User: Which surface of the YCII-related domain-containing protein from Burkholderiales does this antibody Fv cover?

The target: MTITYYLLRTENAAVGDGPYFGNDGQGEVTLSATPSEAQRFATLEAAEDQAKLLHEKFGKVEIEVRNTAAS

The starting Fv: VH: EVQLVESGGGLVQPGGSLRLSCAASGFTISYSYMHWVRQAPGKGLEWVASIQTDTGFPSYADSVKGRFTISADTSKNTAYLQMNSLRAEDTAVYYCARTGPGDGDISYNGNLLKYWGQGTLVTVSS VL: DIQMTQSPSSLSASVGDRVTITCRASQSIGYYLAWYQQKPGKAPKLLIYSATNLQSGVPSRFSGSRSGTDFTLTISSLQPEDFATYYCQQVEVENGRLTFGQGTKVEIK

Here is the predicted structure of the unmutated complex.
């Protein structure tokens, strides 16, 4: 039993920022060093839509698939 | 510069055990997918196992499930493959690999094997 | 499980030839397919990701294409350094499993 979700990341983050994209609870994009702070997407379509927006500012965006045990 | 160096290969009898190591430099393995891929002499590539290094969540090929265990120690920047109950058909060069992005504007799936080590040979023979 | 059928298993070609290698997935995998080049005694090298996109530093004579579950790697004009074995690779996203095709060895004629 696994649950699949998607994270967004970039290798073009500024020095001191983490590579994962999250938000600050106010809808503003943040960068974090940890996947636990990253925004999770349940579908590839949702991740792709956000990646297109992020690409315009950050350049390369990687959609990273993750799997976890269902609990 | 990203580098991966495998070690721990050697000659072992059937039923024996080995532990392979993959030492990483030029990046930290925290928040990475790390993989093991093997190649029997004269044969093609076969994926063996993968791990999400921050969660410890593993995936295994059916041919090794229950016998092999992938793990990571982020404090040592090293991934491991514990191989138990070895069989002659496990004889291969074992590569470790790290996921990396493609070079396009948006790349899909973090399981692109962009960075590879040079491999370590495991020979299982009586 | 998804199976990848790669063809041909080997081919002979001359410098300058157009070379085509095919990989067929047993079910839809979208664009989740990569191509690798491996020379004897060396680790594989990523050539193409997402079925059609060239990795940085890969010569433009390499290209990838997709038609349904059929994927093609093309070398438009074979060079001496292109004699190698080529592998396709797919990812089963929902279980995190990887599968390689069996490989295609490109040999000098």
């Amino acid at each position: 039993m696994t649950i699949t979700y998607y994270l967004l990341r970039t290798e073009n983050a500024a020095v001191g920022d983490g590579p994962y994209f999250g938000n600050d609870g106010q809808g503003e994009v943040t960068l974090s060093a940890t996947p636990s702070e990253a925004q999770r997407f349940a579908t590839l379509e949702a991740a792709e839509d956000q990646a297109k927006l992020l690409h315009e500012k950050f350049g390369k965006v990687e959609i990273e698939v993750r799997n976890t045990a269902a609990s | 510069e990203v580098q991966l160096v495998e070690s721990g290969g050697g000659l072992v009898q059937p039923g024996g055990s080995l532990r392979l190591s993959c030492a990483a430099s030029g990046f930290t393995i925290s928040y990475s997918y790390m993989h093991w891929v093997r190649q029997a002499p004269g044969k093609g590539l076969e994926w063996v196992a993968s791990i999400q290094t921050d969660t410890g969540f593993p995936s295994y090929a059916d041919s090794v499930k229950g016998r092999f265990t992938i793990s990571a120690d982020t404090s040592k920047n090293t991934a491991y493959l514990q191989m138990n109950s070895l069989r002659a058909e496990d004889t291969a060069v074992y590569y470790c690999a790290r996921t990396g992005p493609g070079d396009g504007d948006i790349s899909y799936n973090g399981n692109l094997l962009k960075y590879w080590g040079q491999g370590t040979l495991v020979t299982v023979s009586s | 499980d998804i199976q990848m059928t790669q063809s041909p298993s080997s081919l002979s070609a001359s410098v300058g030839d157009r070379v085509t290698i095919t990989c067929r997935a047993s079910q839809s995998i979208g664009y989740y397919l990569a191509w690798y080049q491996q020379k004897p005694g060396k680790a594989p090298k990523l050539l193409i990701y997402s079925a059609t996109n060239l990795q940085s530093g890969v010569p433009s004579r390499f290209s990838g294409s997709r038609s349904g579950t059929d994927f093609t790697l093309t070398i438009s004009s074979l060079q001496p350094e292109d004699f190698a074995t080529y592998y396709c690779q797919q990812v089963e996203v929902e279980n995190g499993r990887l599968t390689f095709g069996q490989g295609t060895k490109v040999e000098i004629k």

Reply: It covers the strand running from Val61 to Ala69 and the neighbouring helical face from Leu44 to His55. CDR-H3 pairs with that strand backbone to backbone, while CDR-H2 and CDR-L3 meet its far end. Numbering is sequential along each chain, and residues without a heavy-chain or light-chain label are the target's. None of these binders has been made or assayed, so all structures and binding effects are predictions.

User: What does light-chain L98R do?

Reply: Light-chain Leu98, in CDR-L3, has no lasting contact with the target. Predicted affinity falls with arginine there. The mutant cannot be placed reliably, so contacts offer no explanation.

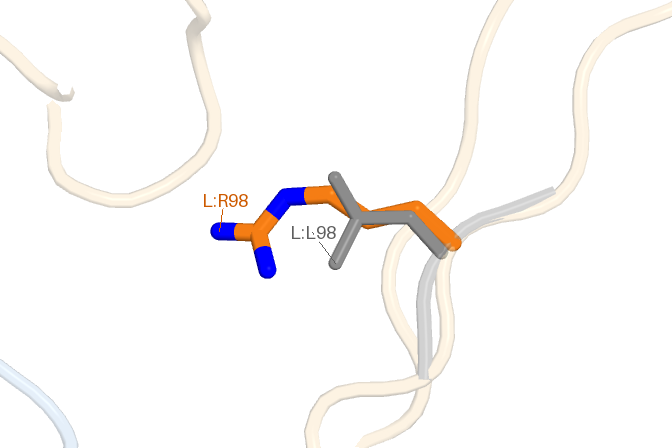
Light-chain L98R overlaid on the earlier pose, with the old side chain gray, the new one orange, and no target residue (blue in these close-ups) near enough to draw. Here and below, any dashes link polar atoms that lie close in one sampled model; a bond that most other predictions lack is treated as absent in the text.

User: And light-chain E94D + L98R?

Reply: Light-chain Glu94 hydrogen-bonds through its backbone to Thr2 and Asn67, while light-chain Leu98 holds nothing. The pair is predicted to diminish binding sharply. Its pose is uncertain, but since it fares worse than L98R alone, the shorter acid probably adds harm in this setting.

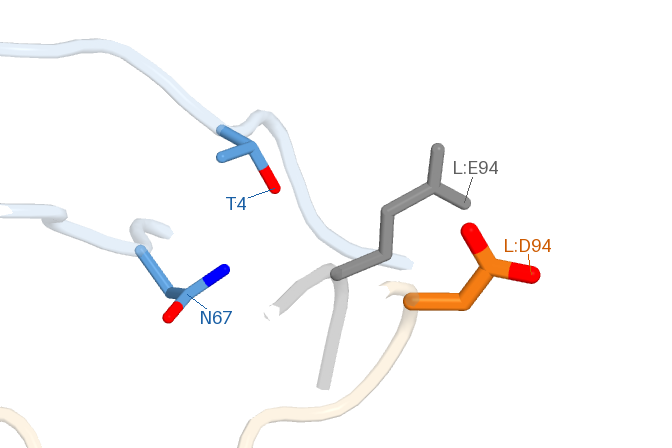
Light-chain E94D overlaid on the earlier pose, with target Thr4 and Asn67.

User: How about heavy-chain Y108R?

Reply: This CDR-H3 tyrosine rests against Leu44, Glu48 and Ile63 and hydrogen-bonds to Glu48. The mutation is predicted to be tolerated, without gain, and is not kept. Arginine forms a salt bridge with Glu48, perhaps offsetting the loss of the ring's packing and of CDR-L3 bonds to Thr2 and Asn67.

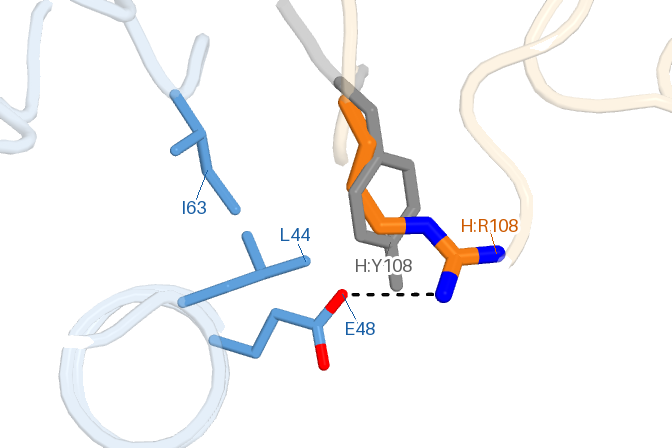
Heavy-chain Y108R with target Leu44, Glu48 and Ile63.

User: What happens with heavy-chain P101N?

Reply: The proline, also in CDR-H3, lies against Glu11 and Glu62. The modelled interaction gets weaker. No dependable pose emerges; asparagine may give up proline's rigidity without offering these acids enough in return.

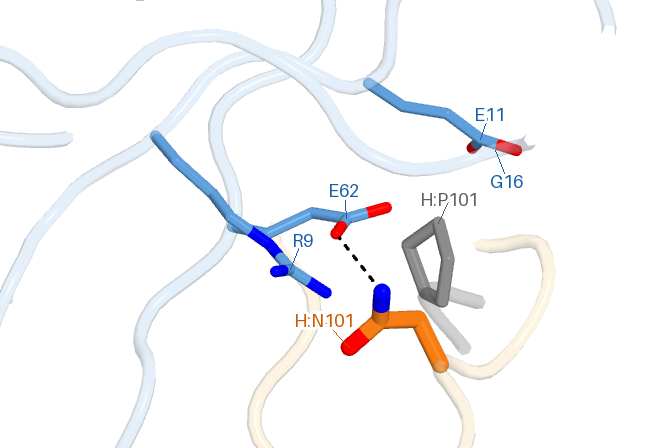
Heavy-chain P101N with target Arg9, Glu11, Gly16 and Glu62.

User: And heavy-chain R98K?

Reply: This arginine, at the base of CDR-H3, has no consistent target partner. Predicted affinity stays about level, so the starting design remains the running best. Lysine keeps the charge and only grazes Asp17, apparently too lightly to matter.

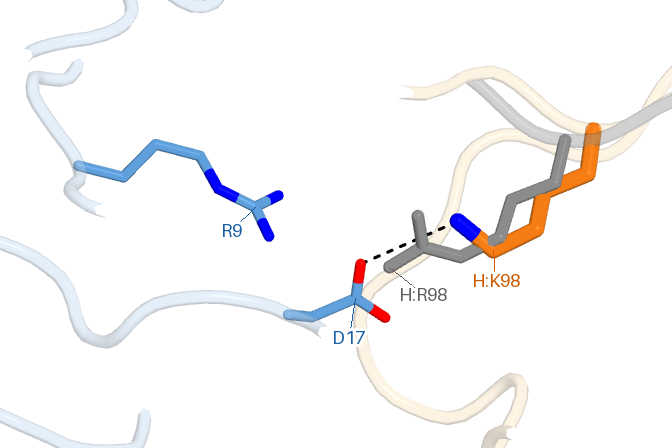
Heavy-chain R98K with target Arg9 and Asp17.

User: What about heavy-chain P101K?

Reply: Here again the proline against Glu11 and Glu62 is replaced. The modelled interaction is essentially unchanged, and proline stays. Lysine touches both acids and forms a salt bridge with Glu11. Its charge may repay the lost rigidity in a way asparagine cannot.

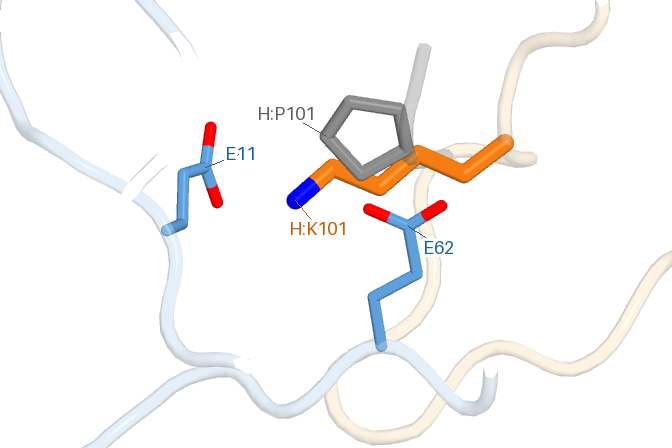
Heavy-chain P101K with target Glu11 and Glu62.

User: What does light-chain V91L do?

Reply: The valine, in CDR-L3, makes no persistent contact with the target. Leucine is predicted to boost binding greatly, and this mutant becomes the running best. The longer side chain reaches Val65, probably burying a hydrophobic spot on the strand.

New hydrogen bonds appear along that strand too: heavy-chain Gly102 to Glu62, heavy-chain Asn109 to the Val65 backbone, and light-chain Tyr32 to the Ile63 backbone. Although heavy-chain Asp105 loses its bond to His55, the Fv seems better seated.

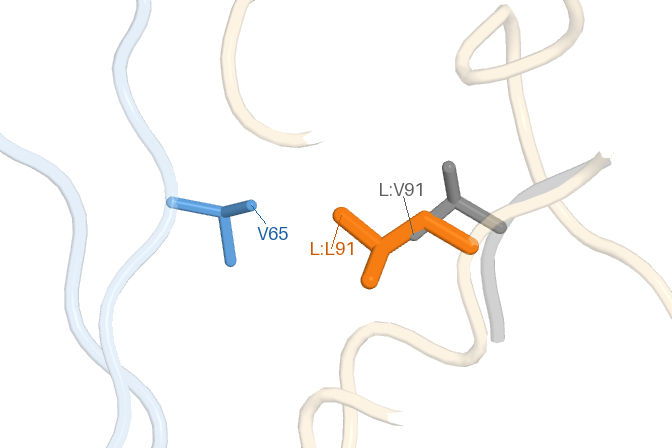
Light-chain V91L with target Val65.

User: On that background, what about heavy-chain T55D + G104A?

Reply: Heavy-chain Thr55, in CDR-H2, brushes Arg66, and heavy-chain Gly104, in CDR-H3, brushes Lys60. Predicted affinity decreases steeply. The aspartate gains a salt bridge with Arg66 and the alanine still only skims Lys60, but heavy-chain Gln52 loses its bond to Asn67 and heavy-chain Gly102 its bond to Glu62. The new charge pair may come at the expense of the fit along the strand, though neither mutation is isolated.

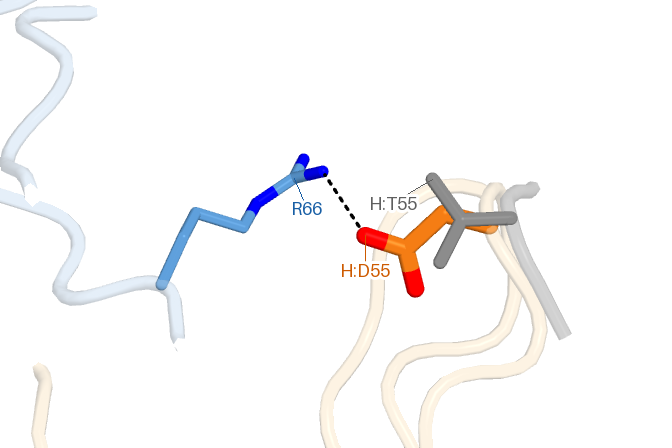
Heavy-chain T55D with target Arg66.

User: And heavy-chain Y31Q + P101R?

Reply: In the running best, heavy-chain Tyr31 of CDR-H1 lies against Asp17, Thr34 and Pro35, and heavy-chain Pro101 against Glu11. Together the mutations are predicted to be damaging. Arginine forms salt bridges with Glu11 and Glu62, but glutamine leaves the ring's patch and merely grazes Arg9. CDR-H3 also loses hydrogen bonds to Glu48, Lys60 and Glu62. These losses plausibly outweigh the added charge pairing.

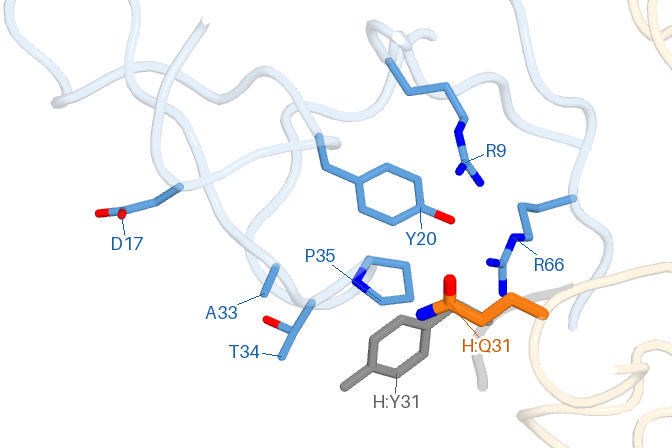
Heavy-chain Y31Q with nearby target residues, including Arg9, Asp17, Thr34 and Pro35.

User: How does heavy-chain Y31T + light-chain G96P fare?

Reply: The tyrosine covers that same patch, and the glycine, in CDR-L3, hydrogen-bonds through its backbone to Asn67. The modelled interaction gets much weaker. With no trustworthy pose, the cause is open: threonine may be too small for the patch, or proline, which restricts the backbone and lacks an amide hydrogen, may disturb the loop.

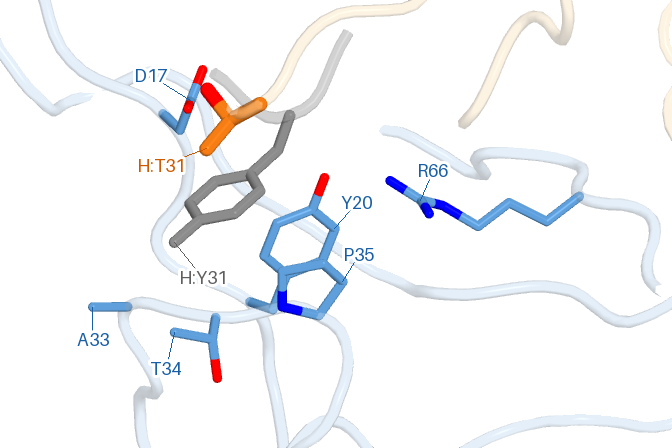
Heavy-chain Y31T overlaid on the earlier pose, with target residues including Asp17, Thr34 and Pro35.

User: What about heavy-chain G104A + light-chain Y32F?

Reply: The glycine just reaches Lys60. The tyrosine, in CDR-L1, sits against Val65 and hydrogen-bonds to the Ile63 backbone. Predicted affinity rises, and both mutations join V91L in the running best.

Phenylalanine gives up the hydrogen bond but contacts both Leu44 and Val65, a hydrophobic setting that should suit it. Alanine lightly touches Lys60 and Val61, and heavy-chain Ser107 now leans on Glu62. Neither mutation can take sole credit, but G104A's presence here suggests T55D was the likelier problem in the earlier pairing.

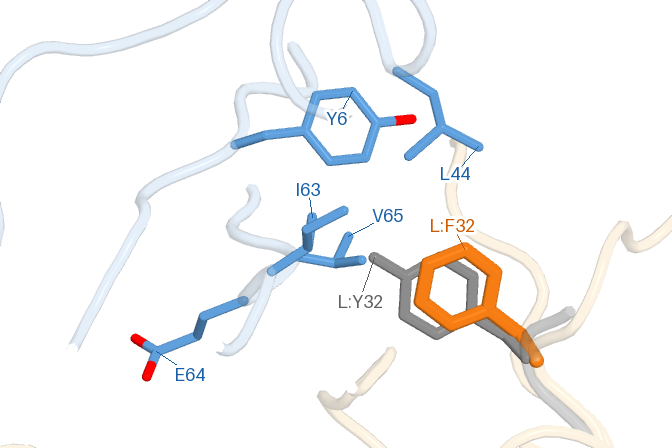
Light-chain Y32F with target Tyr6, Leu44, Ile63, Glu64 and Val65.

User: And heavy-chain A104P + Y108H?

Reply: The alanine skims Lys60 and Val61, while the tyrosine contacts Leu44, Glu48 and Ile63 and bonds to Glu48. This mutant is predicted to be highly damaging. Its placement is unresolved. Proline could distort CDR-H3 beside the paired strand, and histidine might supply neither tyrosine's packing nor arginine's dependable charge.

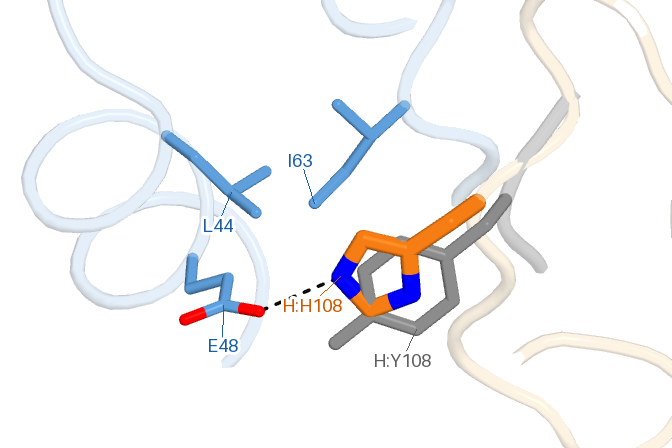
Heavy-chain Y108H with target Leu44, Glu48 and Ile63.

User: What does heavy-chain Y31F do?

Reply: The tyrosine still rests on Asp17, Thr34 and Pro35. Predicted affinity hardly moves, and the running best is retained. Phenylalanine keeps the same contacts, suggesting that the ring does the work and the hydroxyl is dispensable.

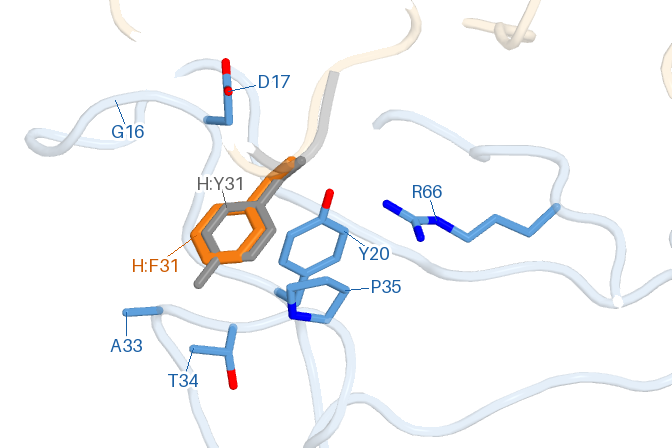
Heavy-chain Y31F with surrounding target residues, including Asp17, Thr34 and Pro35.

User: How about heavy-chain D105N + light-chain L91E?

Reply: The aspartate, in CDR-H3, touches His55 and pairs its backbone with Val61; the leucine meets Val65. Predicted affinity falls a long way. The model settles on no clear pose. Putting a charge against hydrophobic Val65 is a plausible cause, though neutralizing the aspartate may contribute.

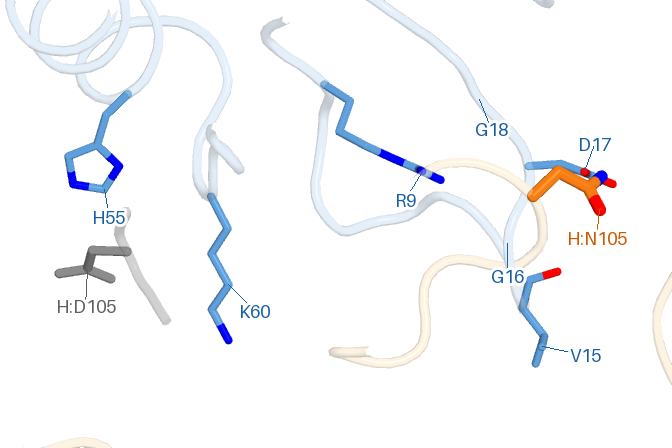
Heavy-chain D105N overlaid on the earlier pose, with target residues including His55 and Lys60.

User: And heavy-chain G102N + light-chain G96R?

Reply: Both glycines make backbone hydrogen bonds, the heavy-chain one to Glu62 and the light-chain one to Asn67. Replacing them is predicted to diminish binding severely. Asparagine's backbone bonds to Lys60 instead, and arginine lies against Asn67 without the former bond. Heavy-chain Tyr33, Asp103 and Tyr108 lose their bonds to Val65, Lys60 and Glu48, respectively. One or both loops may need glycine's small size or flexibility.

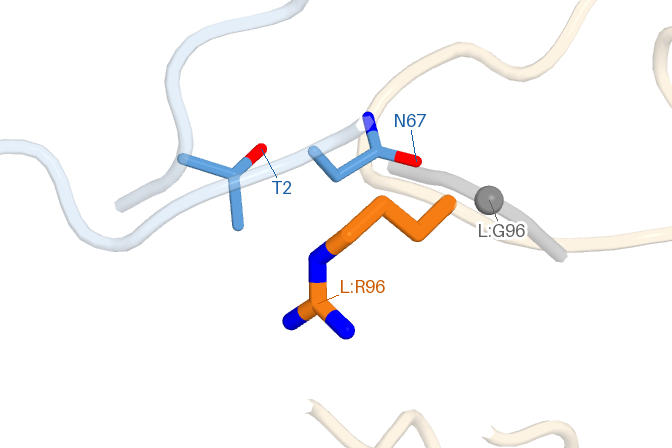
Light-chain G96R with target Thr2 and Asn67.

User: What happens with heavy-chain T53V?

Reply: This CDR-H2 threonine has no regular contact with the target. The swap is predicted to be tolerated but brings no advantage, so it is dropped. Valine is similar in size and likewise stays clear of the target, which probably explains the indifference.

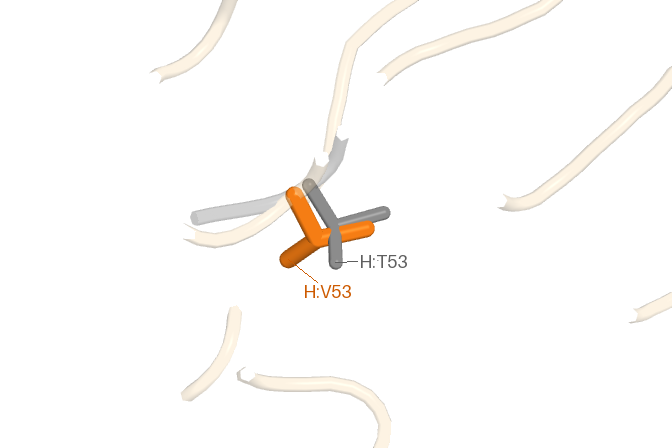
Heavy-chain T53V, with no target residue near enough to draw.

User: And heavy-chain N109S?

Reply: This CDR-H3 asparagine presses against Glu62, hydrogen-bonds to it, and pairs its backbone with Ile63 and Val65. Predicted affinity decreases. Serine retains only the Ile63 pairing, and heavy-chain Ser107 also loses its contact with Glu62. The shorter side chain seems unable to reach the acid and steady this stretch.

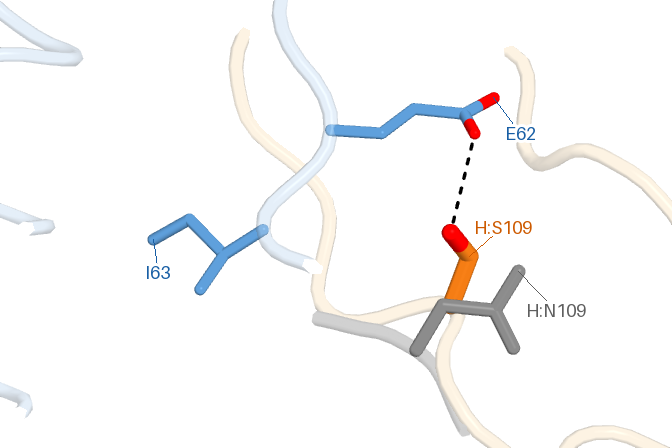
Heavy-chain N109S with target Glu62 and Ile63.

User: Which design is best overall?

Reply: The one carrying light-chain V91L + Y32F and heavy-chain G104A. Its predicted binding is far stronger than the starting design's, with moderate confidence in the modelled interface.

Its sequence: VH: EVQLVESGGGLVQPGGSLRLSCAASGFTISYSYMHWVRQAPGKGLEWVASIQTDTGFPSYADSVKGRFTISADTSKNTAYLQMNSLRAEDTAVYYCARTGPGDADISYNGNLLKYWGQGTLVTVSS VL: DIQMTQSPSSLSASVGDRVTITCRASQSIGYFLAWYQQKPGKAPKLLIYSATNLQSGVPSRFSGSRSGTDFTLTISSLQPEDFATYYCQQLEVENGRLTFGQGTKVEIK

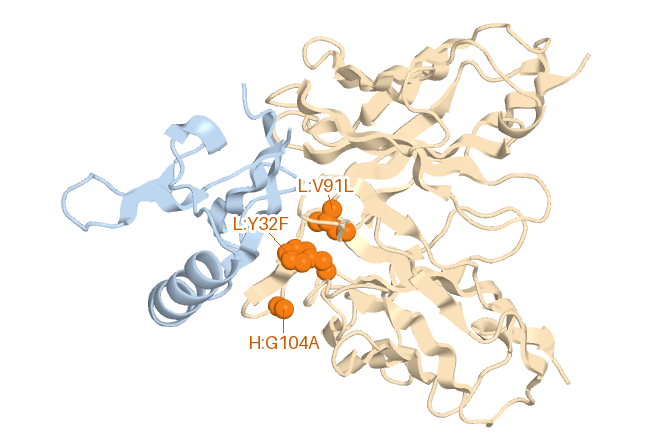
The whole final complex, with the target pale blue, the binder pale orange, and side chains that differ from the start as orange spheres.

User: So what does this target want from a binder?

Reply: The predictions favor backbone pairing with Val61, Ile63 and Val65, supplied by heavy-chain Asp105, Ser107 and Asn109, with the asparagine's amide also engaging Glu62. They favor hydrophobic cover for Val65 and Leu44: leucine at light-chain 91 has the clearest support, while phenylalanine at light-chain 32 helps in a pair with alanine at heavy-chain 104.

An aromatic ring at heavy-chain 31 suits Asp17, Thr34 and Pro35. Heavy-chain Ile106 and Tyr108 cover the helix, though arginine can replace the latter. Heavy-chain Gln52, Asp54 and Phe57, never varied, hold Arg66 through Ala69.

The predictions argue against asparagine at heavy-chain 101, serine at heavy-chain 109 and arginine at light-chain 98. Paired mutations also suggest avoiding charge against Val65, new prolines in the contact loops, and replacement of heavy-chain Gly102 or light-chain Gly96. No mutant with an added salt bridge improves predicted affinity, so close packing and an intact strand pairing come first.